The binder covered a broad surface of the ribonuclease P protein component from Ignavibacteria: a helix near the N-terminus, the face of the neighbouring sheet, and a rim rich in lysine and arginine. It was a 77-residue helical minibinder. All structures and effects described here came from computation, not from experiment.

Target sequence: MLLKTDNKHKRKLKSKKAIEEIFNSGKVVYSPDKKYRAHYLLHSNTDEFGVKFSVAVSKKAGNAVWRNRVKRLIRETNRLCNKELNDCCLQNKVELKIVFATNKINEKNSRKISLTDTQPPIEEILKRIKSGITSS

Starting binder: NEEEEEELEEYKELLREIYERLMAEAEASGDEDIIFDVYINFFIYAFLFLDSQGFFPDFGQGGQDFDFDAFYDYLFQ

Edited residues always belong to the binder.

## Trial 1: Positions 14, 37 and 45

There was reason to expect that Leu14 to Ile, Asp37 to Asn and Tyr45 to Leu made binding stronger than in the starting design. Ile14 added packing against target Lys12, and Asn37 hydrogen-bonded to target Arg37 in place of a salt bridge. Leu45 gave up the tyrosine's hydrogen bonds and most of its packing, retaining target Phe23. These contacts did not readily explain the gain. All three edits were kept.

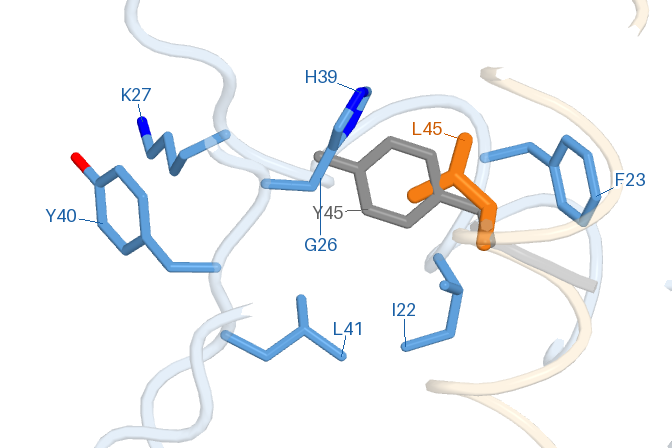
Tyr45 to Leu near target Ile22, Phe23 and His39, with the old side chain gray, the new one orange and target residues blue. Only one of the repeated predictions is pictured each time, with dashes for its possible hydrogen bonds; the text counts only contacts that most of the models share.

## Trial 2: Positions 11, 14 and 40

Swapped into the best design so far, Tyr11 to Arg, Ile14 to Met and Ile40 to Leu impaired predicted binding and were dropped. Arg11 hydrogen-bonded to target Ser15 instead of packing there, Met14 lost that serine, and Leu40 still touched target Arg37. Another positive charge may have suited this basic surface poorly.

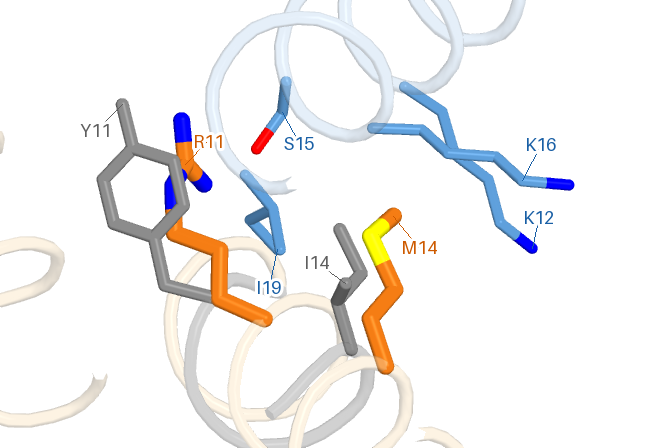
Ile14 to Met and Tyr11 to Arg beside target Lys12, Ser15, Lys16 and Ile19.

## Trial 3: Positions 44, 52 and 69

With Ile44 to Thr, Ser52 to Asn and Asp69 to Glu, the modelled hold was looser, and the variant was discarded. Asn52 gained a hydrogen bond to target Lys97, and Glu69 preserved the salt bridge to target Lys59. Thr44 still met target His39 and Val99, but perhaps covered them less well, being smaller and more polar.

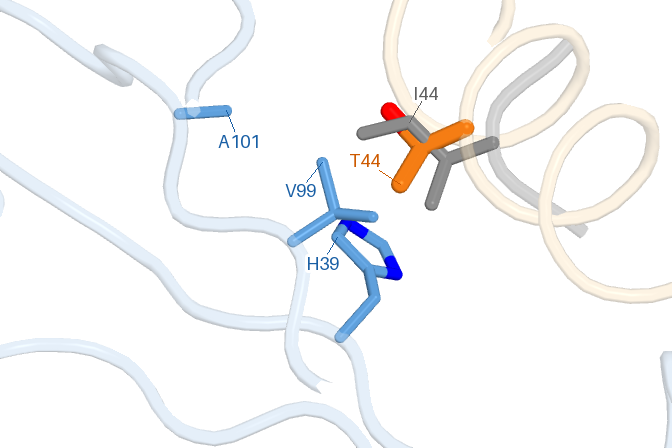
Ile44 to Thr beside target His39, Val99 and Ala101.

## Trial 4: Positions 14 and 40

Ile14 to Val and Ile40 to Asn were expected to weaken binding, so neither stayed. The shorter Val14 missed target Ser15. Asn40 scarcely reached target Arg37, whose hydrogen bond to binder Asn37 also vanished. Reduced nonpolar packing was a plausible cause.

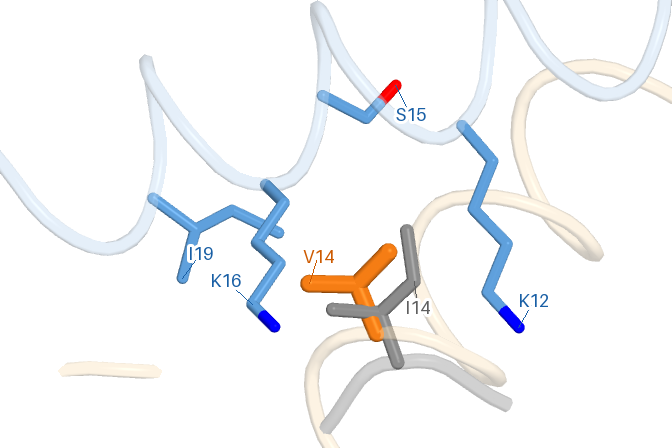
Ile14 to Val against target Lys12, Ser15, Lys16 and Ile19.

## Trial 5: Positions 13, 59 and 68

Introducing Glu13 to Asp, Phe59 to Met and Phe68 to Trp greatly impaired computed binding, and all were rejected. Asp13 lost the salt bridge to target Lys12. Met59 touched target Phe53 and Lys97 but abandoned Lys52, Ser54 and Val99. Trp68, despite its bulk, kept target Ala56 while losing Val57 and Ser58. Any of these losses could have contributed.

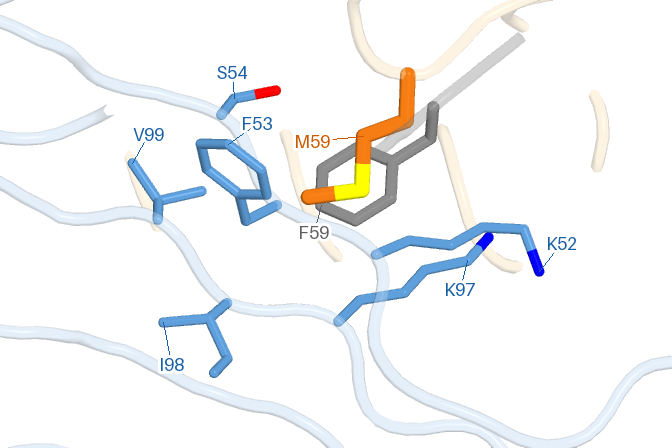
Phe59 to Met near target Phe53, Ser54, Lys97 and Val99.

## Trial 6: Positions 44, 64 and 66

Judged against the best design so far, the variant with Ile44 to Leu, Gln64 to Tyr and Phe66 to Leu had a looser predicted hold and was set aside. Leu44 and Tyr64 kept their predecessors' partners. Leu66 still packed against target Ala56 but lost the backbone hydrogen bond to Val55, possibly loosening the binder's loop.

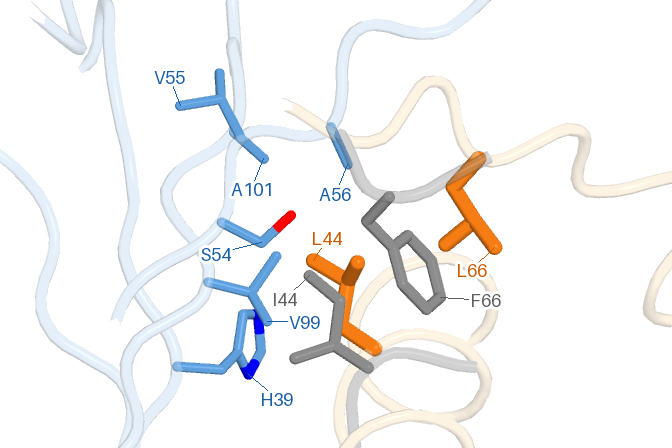
Ile44 to Leu and Phe66 to Leu near target His39, Val55, Ala56 and Val99.

## Trial 7: Positions 33, 36 and 44

There was reason to expect weaker binding from Asp33 to Gln, Phe36 to Trp and Ile44 to Thr, which were not retained. Gln33 remained peripheral but removed a negative charge near target Lys104. Trp36 traded packing on target Lys60 for a hydrogen bond to the Asn103 backbone. Thr44 again kept its partners, and its share of the loss was uncertain.

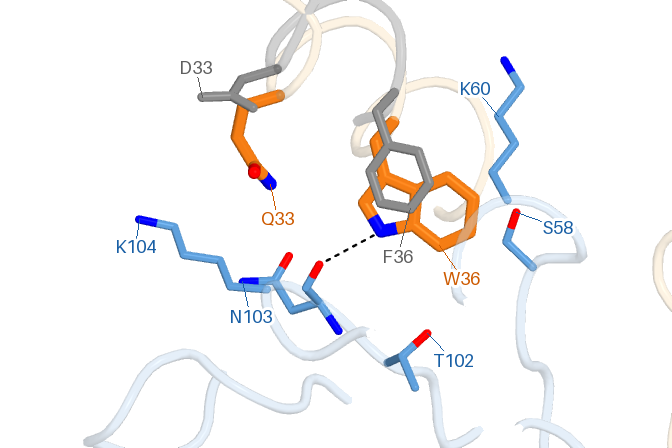
Phe36 to Trp and Asp33 to Gln near target Ser58, Lys60, Asn103 and Lys104.

## Trial 8: Positions 10, 64 and 65

Swapping in Glu10 to Gln, Gln64 to Arg and Asp65 to Glu left predicted binding about the same, so the best design so far stood. Gln10 lost target Arg11 and Lys12, Arg64 lost Ser54, and Glu65 bridged to Arg75 but no longer Lys71. A new salt bridge from binder Glu7 to target Arg11 may have partly compensated.

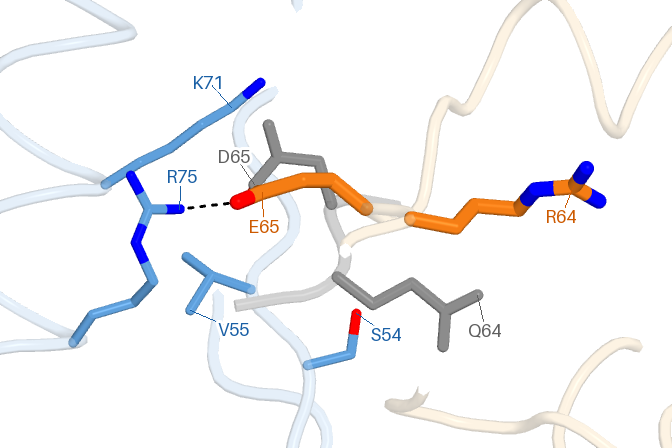
Asp65 to Glu and Gln64 to Arg near target Ser54, Lys71 and Arg75.

## Trial 9: Positions 29, 64 and 66

With Ser29 to Thr, Gln64 to Glu and Phe66 to Leu, the modelled hold was neither firmer nor looser, and nothing was adopted. Position 29 stayed off the interface. Glu64 and Leu66 preserved the backbone hydrogen bonds to target Ser54 and Val55, suggesting that Leu66 alone did not explain trial 6.

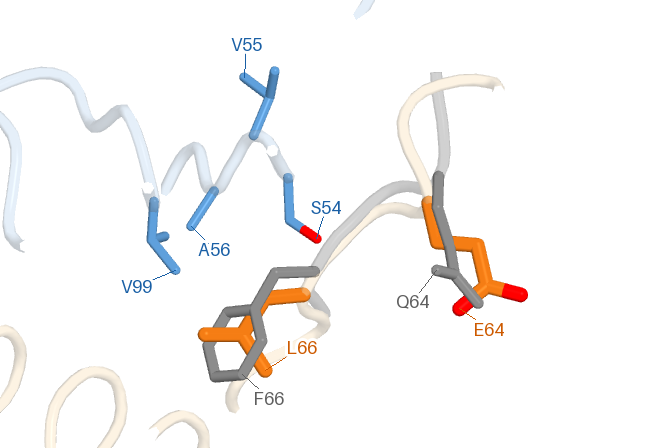
Phe66 to Leu and Gln64 to Glu along target Ser54, Val55 and Ala56.

## Trial 10: Positions 45 and 52

Leu45 to Ile and Ser52 to Gln were expected to strengthen binding, and both were carried forward. Ile45 touched target His39 as well as Phe23. Where serine had only grazed target His43, the longer Gln52 packed against it and Leu41, plausibly extending the buried surface.

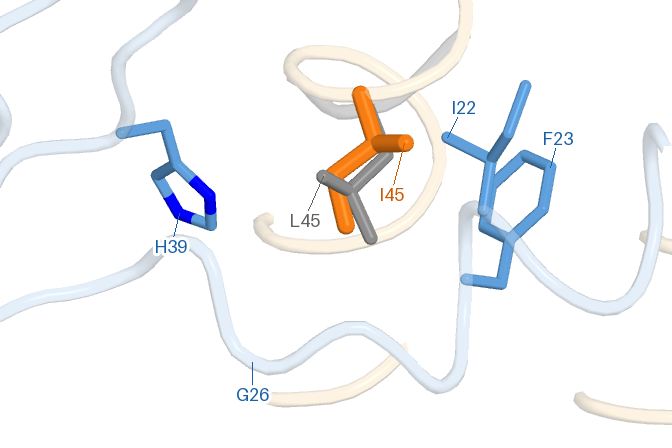
Leu45 to Ile beside target Ile22, Phe23 and His39.

## Trial 11: Positions 14, 46 and 49

Placed in the best design so far, Ile14 to Gln, Ala46 to Gly and Phe49 to Leu sharply impaired predicted binding and were discarded. Gln14 hydrogen-bonded to the target's Lys16 backbone but put a polar group beside Ile19. Leu49 kept target Ile19 and Ile22 while losing Lys14. Gly46 hardly met the target, though glycine may have destabilised the binder's helix.

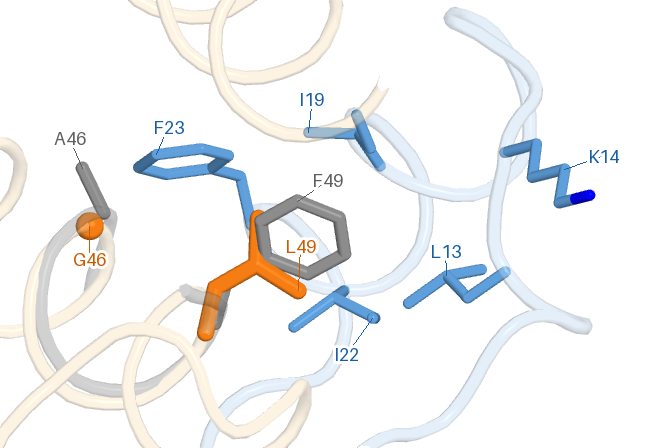
Phe49 to Leu and Ala46 to Gly near target Ile19, Ile22 and Phe23.

## Trial 12: Positions 22, 48 and 66

The variant with Leu22 to His, Leu48 to Lys and Phe66 to Tyr had a far looser computed hold and was rejected. The binder shifted: His22 hydrogen-bonded to target Glu20, and Tyr66 paired with the backbone of target Phe53 instead of Val55. Lys48 left target His39, Tyr40 and Val99, perhaps because a charge was unwelcome on that largely nonpolar patch.

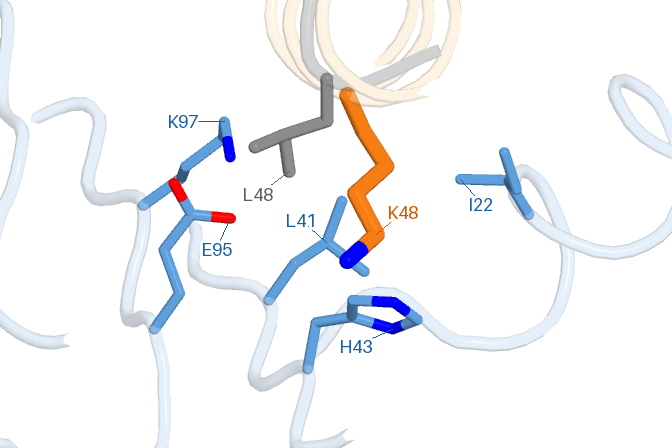
Leu48 to Lys near target Ile22, Leu41 and His43, with the old binder laid onto the new pose.

## Trial 13: Positions 36, 45 and 51

There was reason to expect that Phe36 to Glu, Ile45 to Leu and Asp51 to Ala made binding stronger, and all were kept. Glu36 lost the ring's packing but brought negative charge near target Lys60. Leu45 exchanged target His39 for Ile22, and Ala51 packed against target Lys97 without the former salt bridge. The gain had no clear source. Leucine's return suggested that Gln52 might have mattered more in trial 10.

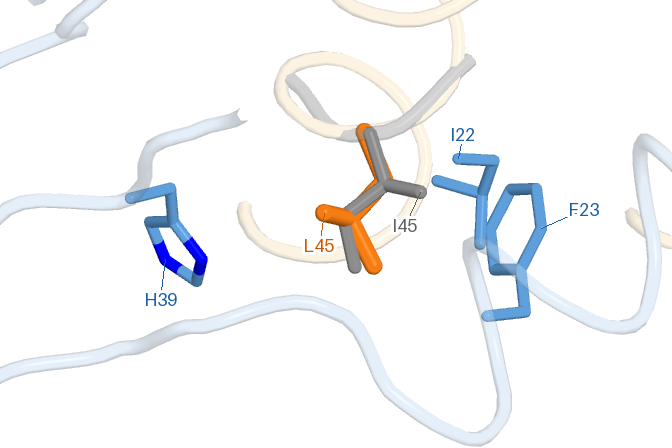
Ile45 to Leu beside target Ile22, Phe23 and His39.

## Trial 14: Positions 7, 42 and 59

Swapped in together, Glu7 to Asp, Phe42 to Tyr and Phe59 to Asp impaired modelled binding and were dropped. Asp7 reached target Leu13, and Tyr42 stayed on target Phe23. Asp59 lost all the ring's packing across the sheet, while binder Asp58 came near target Glu48, a like charge. Either could have hurt.

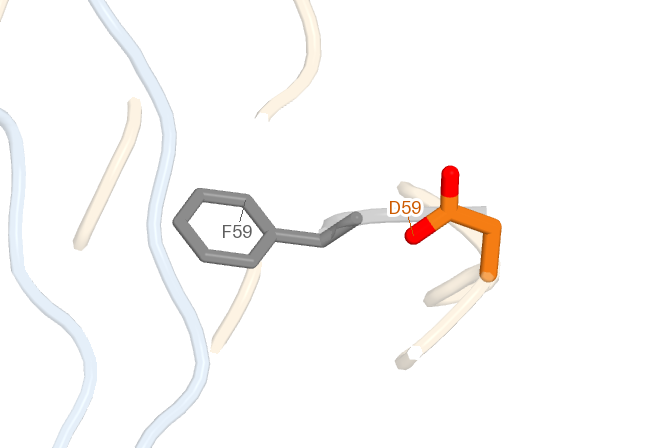
Phe59 to Asp, with the old binder laid onto the new pose and no target residue close enough to draw.

## Trial 15: Positions 36 and 59

With Glu36 to Gln and Phe59 to His, the predicted hold was looser, so neither edit stayed. Gln36 remained marginal, now uncharged. His59 hydrogen-bonded to target Ser54 but lost Lys52, Phe53, Lys97 and Val99. As with methionine and aspartate, the site seemed to miss a broad nonpolar ring.

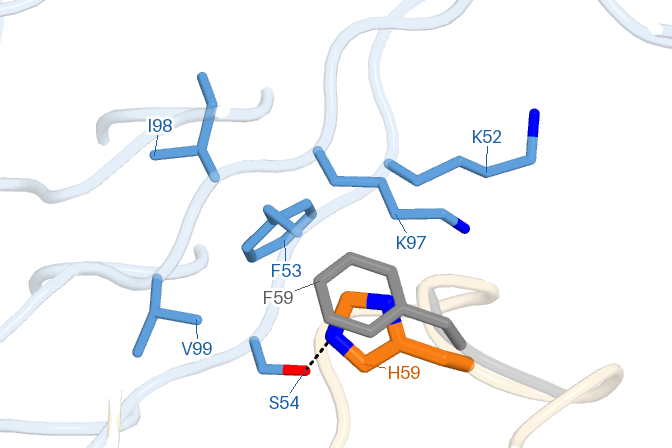
Phe59 to His near target Phe53, Ser54, Lys97 and Val99.

## Trial 16: Positions 7, 41 and 43

Glu7 to Leu, Asn41 to Thr and Phe43 to Ser were expected to strengthen binding and were retained. Thr41 hydrogen-bonded to target Arg37, which asparagine had only brushed, offering one possible explanation. Leu7 grazed target Ser15, and position 43 had no steady contact before or after.

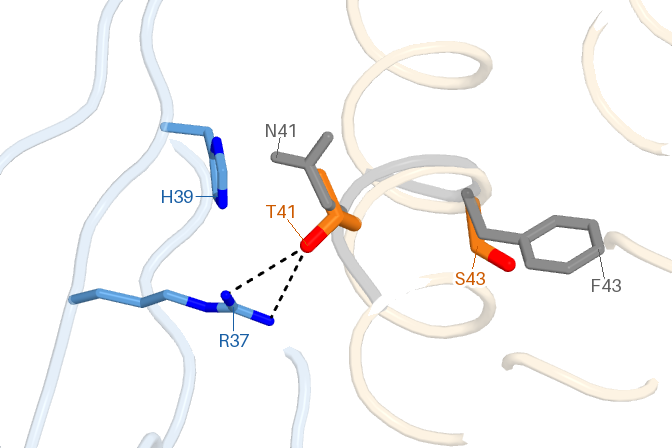
Asn41 to Thr and Phe43 to Ser, with target Arg37 and His39.

## What the target favored

Trial 16 gave the best design overall, predicted to bind far better than the start, with a confidently modelled interface.

Final binder: NEEEEELLEEYKEILREIYERLMAEAEASGDEDIIENVYITFSILAFLFLAQQGFFPDFGQGGQDFDFDAFYDYLFQ

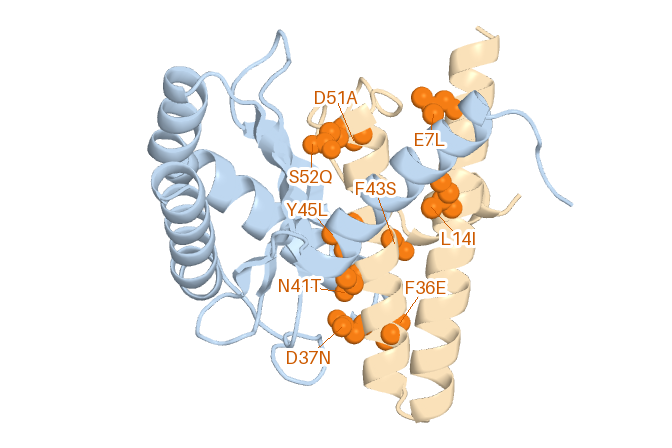
The final complex, with the target pale blue, the binder pale orange and side chains that differ from the start as orange spheres.

Edits always came in groups, so individual preferences remained inferences. The predictions favored a nonpolar core: binder Ile14, Leu45 and Phe49 around target Ile19, Ile22 and Phe23, and binder Ile44, Leu48 and Phe59 on the sheet around target Val99. Binder Phe68 lay along target Ala56 to Ser58, and the backbone of the binder's loop hydrogen-bonded to target Ser54 and Val55.

Around that core, they favored polar partners, binder Asn37 and Thr41, for target Arg37, and binder Gln52 reaching target His43. Acidic binder residues faced the basic rim: Glu13 met target Lys12, Glu36 met Lys60, Asp65 met Lys71 and Arg75, and Asp69 met Lys59, although not every salt bridge appeared essential.

The predictions argued against replacing binder Phe59, putting polar or charged side chains at binder positions 14, 44 and 48, and trading broad packing there for a hydrogen bond.